User: What is the target, and what is the starting binder?

Advisor: The target is a response regulator from Cytophagales, possibly just one domain of it.

User: These are the sequences.

Target: MDKKSVLVVDDERDICMILSAMLEKKGFDVSVAYSHETAEKIIDEIKNKSIAFIDINLPDGDGYSLATRLKKKSNDAIVYLISARETPEDSDLKQSMADGFISKPFSKKEIFEAINNEEL

Starting binder, a 67-residue minibinder: GEFAERLFRLGQILVNFFKDDPEERERLRAARRALLRILVANGGGLSPEEVRAYRRRLDRIFREALQ

Modelled complex:
């Protein structure tokens, strides 16, 4: 059985490190990007169904465009946007094609609830 | 310094991730102790007062998770 893939995009290295370690322990294949540019390269190479957790605020771009890029690359991909600000405006979320939104600070529970909703 | 602030941020991230999981409580206590040890080791001869200040700050960060 193929491992389920998770992409984590956040410029805070410690968030990525803790998330990836936790998800890998649960059997997920995790890719990490600390920037918009690196995330684009990973997204362009994605071949399998995946779930992504993408911070909206990145030093070199915004996460909305990454969500759109991933959805156009893999229409069955699931994307959750992450933000330290209040809930994104509905128009921004819909244009990005993201499936959901998680507020910072977030917990292990919120991440696995999102994953369980996708039945990965 | 900058290193200490990163370790305090790491502590906060750990608390945010695991504060609602009672099974992780002892792991969070161990993390608090480990972060203090790393801060002291990296500090290059901290005074007792400086060590106490670091401990107080870590205790505040972890308080919500370890009450």
């Amino acid at each position: 059985m193929d491992k389920k893939s998770v992409l984590v995009v956040d410029d805070e290295r410690d968030i990525c490190m803790i998330l990836s370690a936790m998800l890998e322990k649960k059997g997920f294949d995790v890719s990490v990007a600390y920037s918009h540019e690196t995330a684009e390269k990973i997204i362009d190479e994605i071949k399998n169904k995946s779930i992504a957790f993408i911070d909206i605020n990145l030093p070199d771009g915004d996460g909305y465009s990454l969500a759109t890029r991933l959805k156009k690359k893999s229409n069955d991909a699931i994307v959750y946007l992450i933000s330290a600000r209040e809930t994104p405006e509905d128009s921004d979320l819909k244009q990005s094609m993201a499936d959901g939104f998680i507020s910072k600070p977030f917990s292990k529970k919120e991440i696995f609830e999102a994953i369980n909703n996708e039945e990965l | 310094g900058e290193f200490a602030e990163r370790l305090f941020r790491l502590g906060q991230i750990l608390v945010n991730f695991f504060k609602d999981d009672p099974e992780e409580r002892e792991r969070l206590r161990a993390a608090r102790r480990a972060l203090l040890r790393i801060l002291v080791a990296n500090g290059g001869g901290l005074s007792p007062e400086e060590v106490r200040a670091y401990r107080r700050r870590l205790d505040r960060i972890f308080r919500e998770a370890l009450q």

Where is the site?

Advisor: It spans a hydrophobic helical patch (target Ile15, Ile18, Leu19, Met22), an acidic edge (target Asp11, Glu12, Asp14) and the stretch from target Lys104 to Lys108. The binder meets it mainly with its first helix. All structures and binding outcomes here are predictions, with no measurements behind them. Every edit is in the binder, and the starting design is the first running best.

User: Predict the consequence of R6M+F17M for target engagement.

Advisor: Probably much weaker engagement. Binder Arg6 forms a salt bridge with target Asp14, while binder Phe17 sits against target Ile18, Leu19, Met22 and Phe106. Methionine offers neither the charge nor the ring, and no reliable pose emerges.

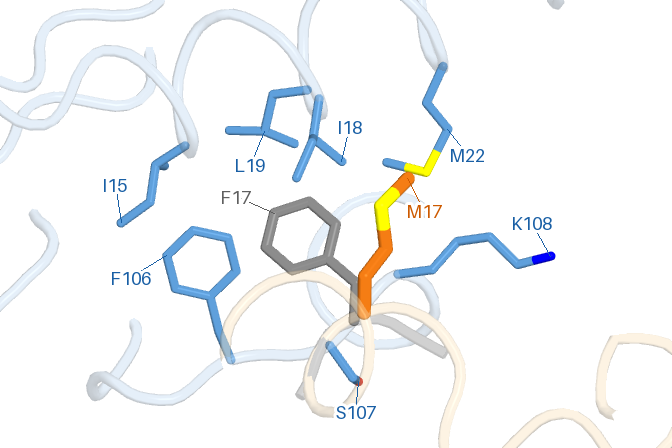
F17M is laid onto the earlier pose near target Ile18, Met22 and Phe106, with the old side chain gray, the new one orange and target residues blue. Here and below, any dashes link polar atoms that lie close in one sampled model; the discussion ignores those that don't recur across predictions.

User: Does R6H+L10M+L14F compromise binding relative to the running best?

Advisor: Yes, severely, according to the prediction. Mostly neutral histidine is a poor salt-bridge partner. Binder Leu10 and Leu14, which rest on target Asp14 and Ile18 respectively, also change shape. The placement is uncertain, so the cause is too.

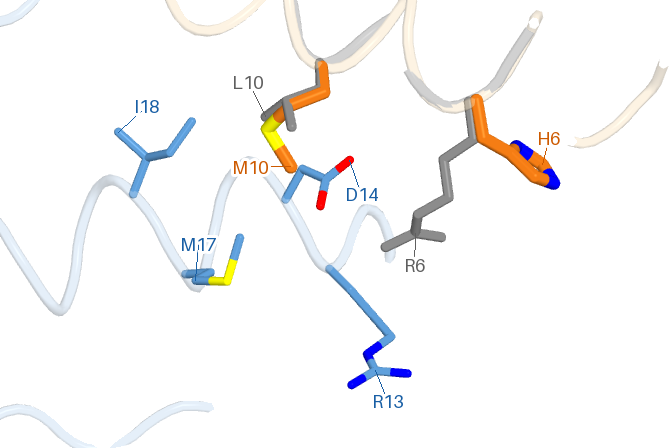
L10M and R6H are overlaid on the earlier pose near target Arg13, Asp14, Met17 and Ile18.

User: Can the R6K+N16D+F17V variant out-bind the running best?

Advisor: No, it is predicted to fall far short, with no dependable pose. Lysine keeps the charge, but aspartate adds one where binder Asn16 touches target Pro105, and valine may be too small to replace binder Phe17.

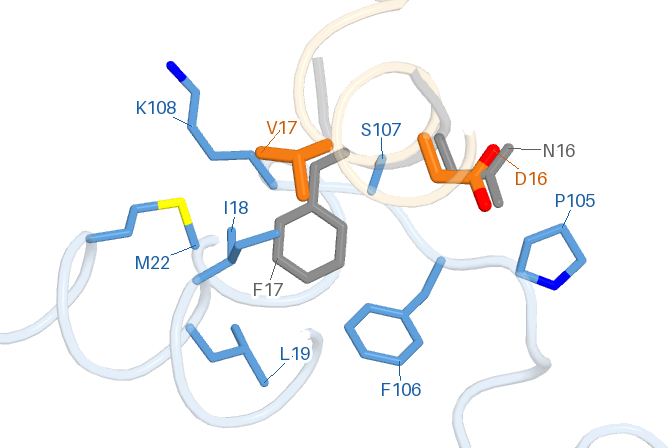
F17V and N16D are overlaid on the earlier pose near target Ile18, Met22, Pro105 and Phe106.

User: Which better describes the R6L+F18M+D21E variant: a stronger binder than the running best, or a weaker one?

Advisor: A much weaker one, as modelled. Leucine removes binder Arg6's charge, methionine replaces a ring lying against target Met22 and Lys108, and glutamate lengthens binder Asp21, the salt-bridge partner of that lysine. The new contacts cannot be established.

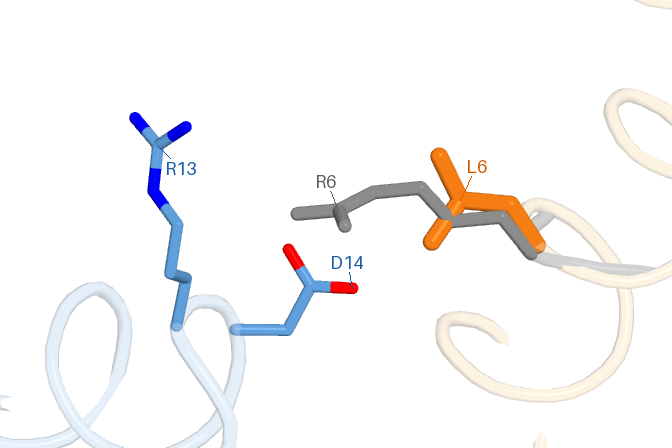
R6L is overlaid on the earlier pose beside target Arg13 and Asp14.

User: What should L10F+N16M+D21N do to engagement?

Advisor: Probably weaken it greatly, leaving no credible pose. Asparagine cannot keep the salt bridge to target Lys108, and the larger side chains might crowd target Asp14 and Pro105.

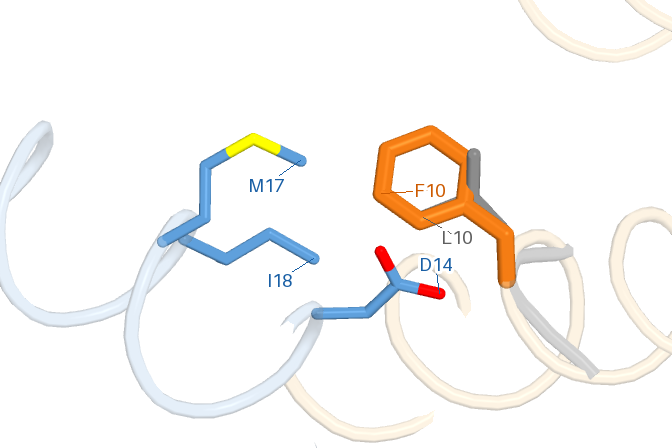
L10F is overlaid on the earlier pose near target Asp14, Met17 and Ile18.

User: Does K19A+E24G compromise binding?

Advisor: Yes, predicted binding is weaker, and the placement becomes unreliable. Binder Lys19 has no lasting contact and Glu24 only grazes target Lys108, so contacts explain little. Glycine might loosen this binder loop.

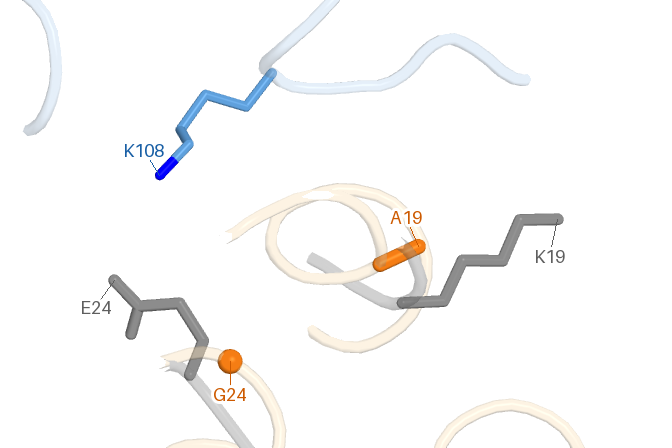
E24G and K19A are overlaid on the earlier pose with target Lys108.

User: Can I38R+V40A+Q67A out-bind the running best?

Advisor: Yes, by a wide predicted margin, and it becomes the running best. Binder positions 38 and 40, in the second helix, make no persistent contact before or after, and Ala67 just brushes target Lys25. Elsewhere, binder Arg27 no longer sits near that like-charged lysine, binder Lys19 reaches target Ser107, and binder Phe62 reaches target Met17, though some hydrophobic contacts disappear. The benefit may be indirect, and no single edit can claim it.

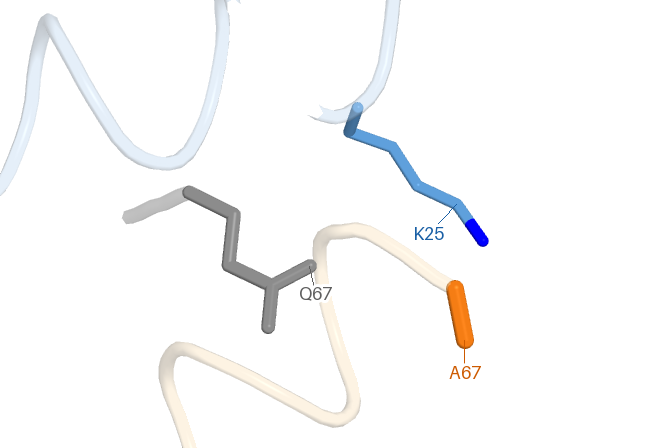
Q67A is shown near target Lys25, with the old binder laid onto the new pose.

User: Is L14R+F18Y a stronger binder than the running best, or a weaker one?

Advisor: A far weaker one in the prediction, with no trustworthy pose. Arginine puts a charge where binder Leu14 meets hydrophobic target Ile18, which could be costly. Tyrosine adds a hydroxyl to the ring beside target Lys108, and the effects cannot be separated.

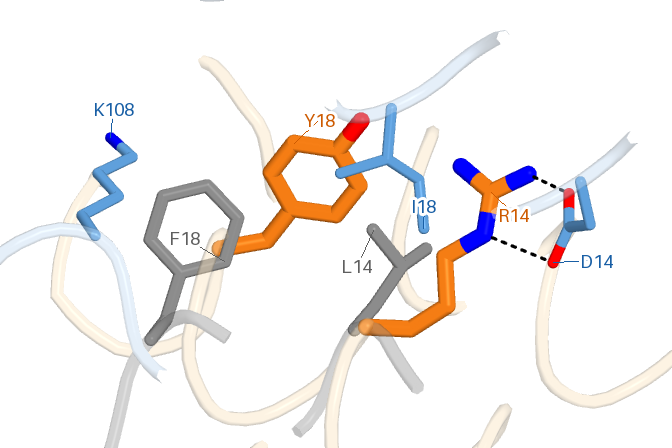
L14R and F18Y are shown with target Asp14, Ile18 and Lys108.

User: Predict the consequence of F17L+D20N+R55I.

Advisor: Probably much weaker engagement. Leucine replaces the broad ring of binder Phe17, binder Asp20 loses its charge near target Lys109, and binder Arg55, in the third helix, gives up a salt bridge with target Asp14. No convincing pose remains.

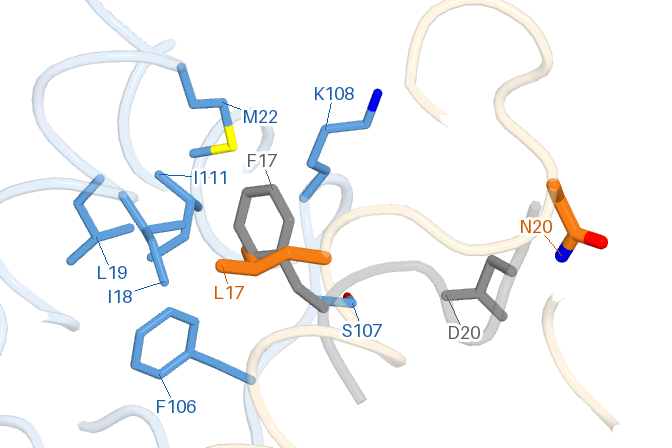
F17L and D20N are shown with target residues including Ile18, Met22, Phe106 and Lys108.

User: Does G1S+L14Y compromise binding?

Advisor: No, it is a predicted improvement and the new running best. Binder Leu14 contacts only target Ile18, whereas Tyr14 also lies against target Met17 and Asp14, hydrogen-bonding to the latter. A ring with a polar tip suits this border between greasy and acidic surfaces. The pose shifts, pairing binder Arg6 with target Asp11 and Glu12 and bringing binder Arg9 against target Ala84. Binder position 1 has no stable contact either way, so tyrosine is the likelier contributor, though it is not isolated.

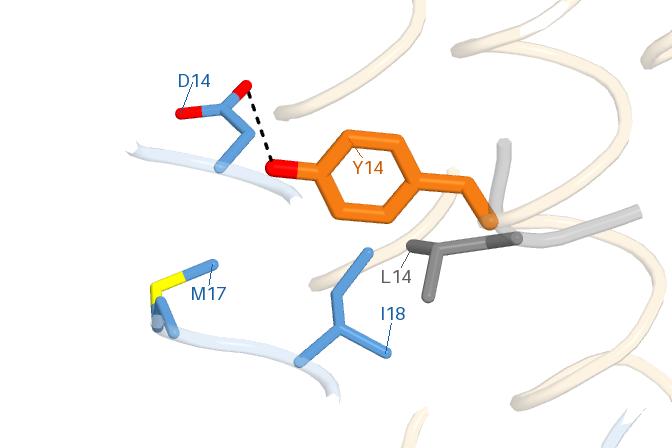
L14Y is shown with target Asp14, Met17 and Ile18.

User: Can R6A+F18Y+E24K out-bind the running best?

Advisor: No, it is expected to fall far short, and its pose is unresolved. Alanine removes binder Arg6's salt bridges, a plausible cause. However, the ring now touching target Ile18 also gains a hydroxyl, and a binder loop charge away from the interface is reversed.

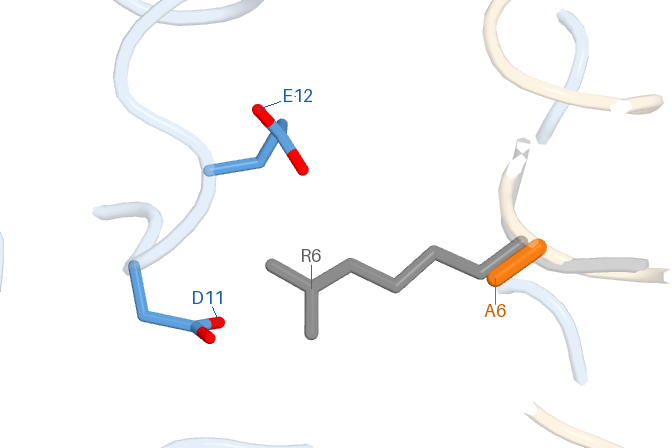
R6A is overlaid on the earlier pose with target Asp11 and Glu12.

User: Is Y14F+F17Y stronger or weaker?

Advisor: Much weaker, by prediction, without a reliable placement. Binder position 14 loses the hydroxyl that bonds to target Asp14, while position 17 gains one in a largely hydrophobic setting. Either could hurt.

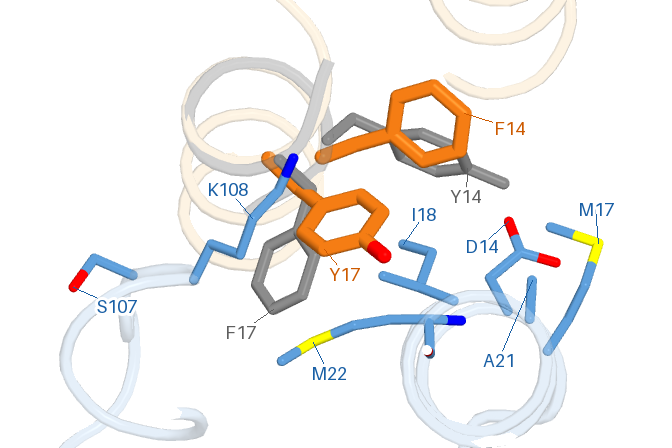
F17Y and Y14F are overlaid on the earlier pose near target Asp14, Ile18, Met22 and Lys108.

User: Predict how Q12E+Y14L+R38I affects engagement.

Advisor: It probably weakens it greatly. Binder position 12 leaves target Pro105, and Leu14 keeps only target Ile18, losing the hydrogen bond. Binder Arg38, which in the running best pairs with target Glu12, becomes an isoleucine without a steady partner. The pose shifts, and binder Arg6 loses target Asp11 and Glu12.

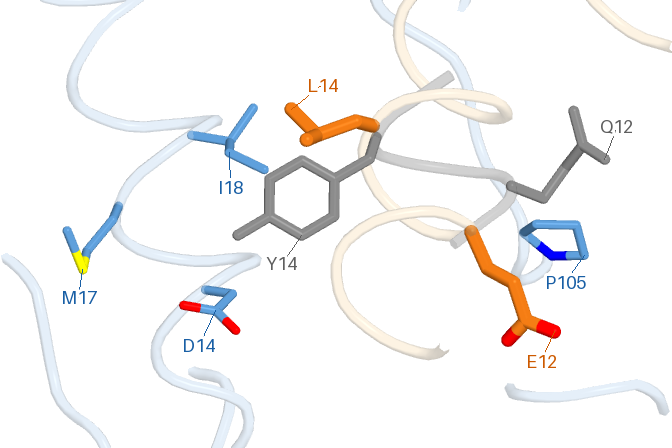
Y14L and Q12E are shown with target Asp14, Met17, Ile18 and Pro105.

User: Does F18Y+G43A compromise binding?

Advisor: No, it improves predicted binding, and both edits are carried forward. Binder Tyr18 rests on target Ile18 just as phenylalanine does, and loop position 43 stays clear of the target, so contacts do not explain the gain. It does suggest that F18Y need not be the cause of the earlier losses that include it.

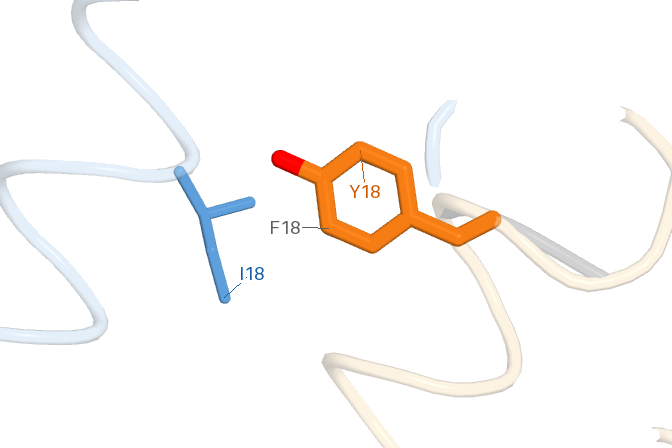
F18Y is shown beside target Ile18.

User: Can Y14W+R38A out-bind the running best?

Advisor: No, it falls far short in the model. Tryptophan keeps target Ile18 but loses target Asp14 and Met17, and alanine cannot pair with target Glu12. The pose shifts, returning binder Arg6 to target Asp14. A larger ring appears to be no substitute for tyrosine, although the lost arginine confounds this.

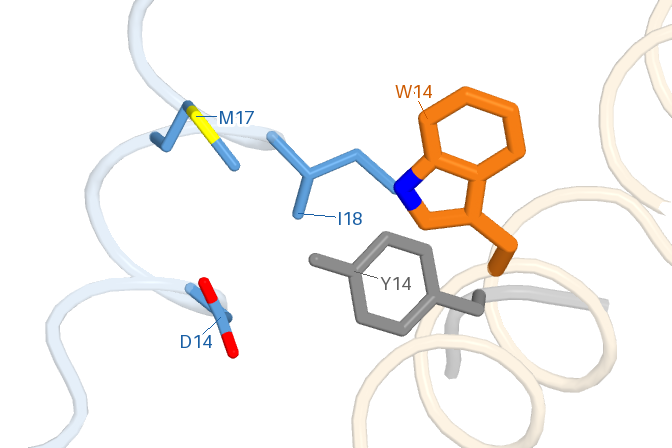
Y14W is shown with target Asp14, Met17 and Ile18.

User: Which describes R9M+Q12L: stronger or weaker?

Advisor: Weaker, as computed. Binder Met9 keeps target Lys104 and Pro105 but loses Ala84, while binder Leu12 stays on target Pro105. Binder Tyr14 also loses target Met17. Binder Arg38 gains a salt bridge with target Asp14, which apparently does not compensate.

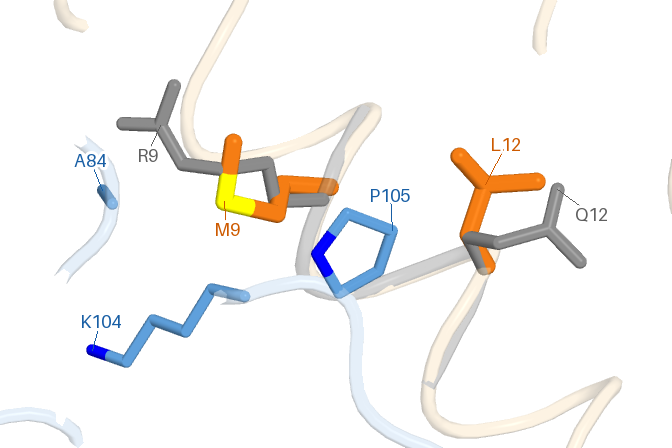
R9M and Q12L are shown with target Ala84, Lys104 and Pro105.

User: Predict the consequence of F17Y+D21E.

Advisor: Probably much weaker engagement. Binder Glu21 keeps the salt bridge with target Lys108. Binder Tyr17, though, touches target Ala21 and loses target Leu19, Phe106, Ser107 and the backbone hydrogen bond with Lys108. Binder Tyr18 also leaves target Ile18. The added hydroxyl may keep the ring from settling into its pocket.

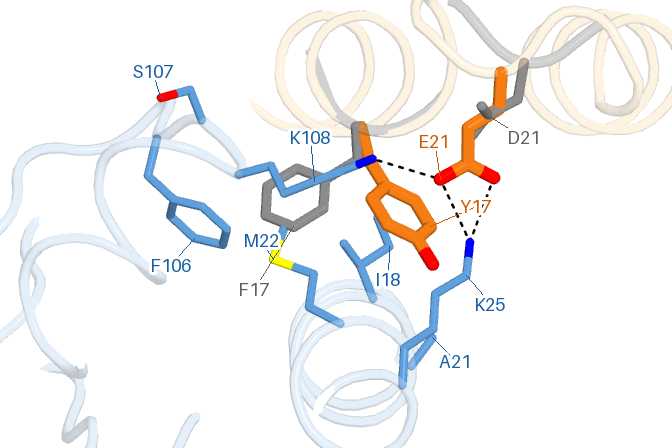
F17Y and D21E are shown with target residues including Ala21, Met22, Phe106 and Lys108.

User: Does R6D+I13F+R38K compromise binding?

Advisor: Yes, heavily, in the prediction, and no pose is dependable. Aspartate would face target Asp11 and Glu12 with a like charge. Phenylalanine may overfill binder Ile13's space among target Ile15, Ile18, Pro105 and Phe106. Lysine keeps position 38's charge with less reach.

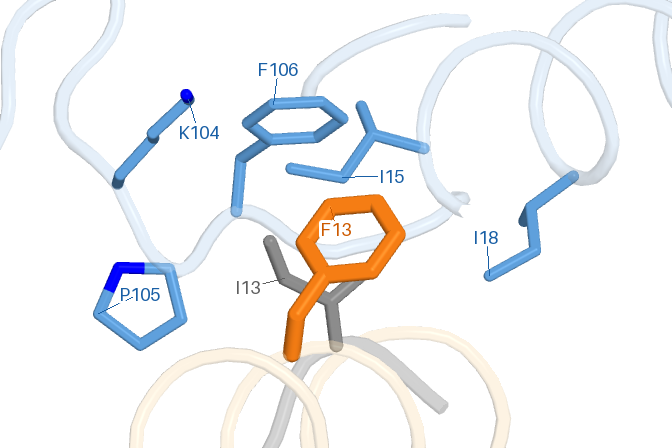
I13F is shown with target Ile15, Ile18, Lys104, Pro105 and Phe106.

User: Can R9A+Y18L out-bind the running best?

Advisor: No, it is predicted to fall short. Binder Ala9 loses target Ala84 and only skims Lys104 and Pro105. Binder Leu18 no longer holds target Ile18, and binder Tyr14 loses target Met17. The smaller side chains seem to leave the interface underfilled.

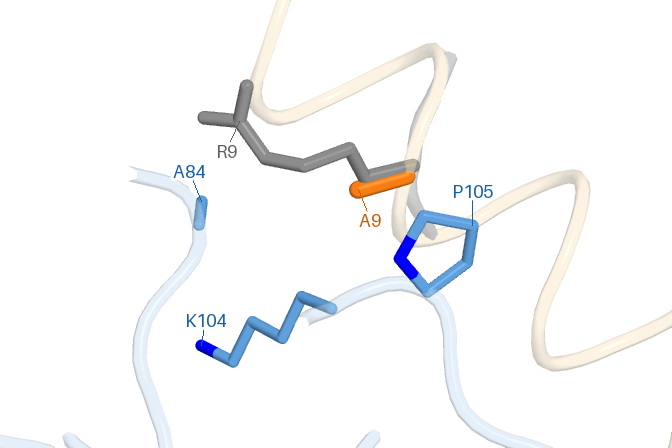
R9A is shown with target Ala84, Lys104 and Pro105.

User: Which design is best overall?

Advisor: The one combining I38R+V40A+Q67A, G1S+L14Y and F18Y+G43A. It is predicted to bind far better than the start, with a confidently modelled interface.

Final sequence: SEFAERLFRLGQIYVNFYKDDPEERERLRAARRALLRRLAANAGGLSPEEVRAYRRRLDRIFREALA

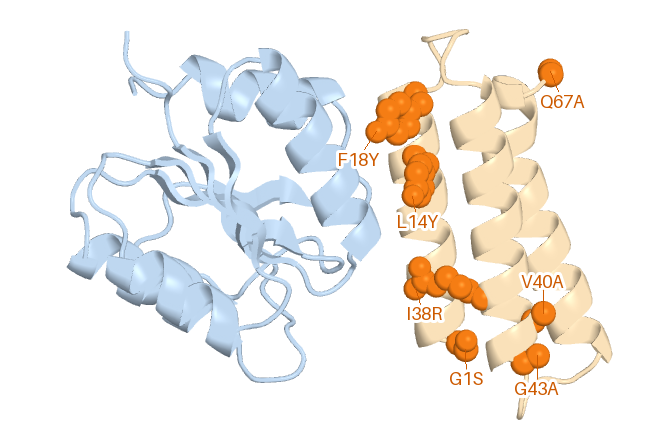
The final complex shows the target in pale blue and the binder in pale orange, with side chains that differ from the start as orange spheres.

User: What does this target want from a binder?

Advisor: The predictions favor a helix with a hydrophobic center and complementary charges at either end. Binder Ile13 and Phe17 fill the patch around target Ile18 and Phe106, with Tyr18 alongside. Binder Tyr14 supplies both a ring and a hydrogen bond to target Asp14, beside binder Leu10. Binder Arg6 and Arg38 meet the acidic edge, and Asp21 pairs with target Lys108. Along the target's loops, a long side chain at binder position 9 reaches target Ala84, Gln12 rests on target Pro105, and Asn16 hydrogen-bonds to the backbone of target Phe106.

The predictions disfavor replacing binder Phe17 or Tyr14, even with other aromatics, removing or reversing the charges facing the acidic edge, and shrinking positions 9 and 18. Every variant combines edits, so these preferences for individual positions remain inferences.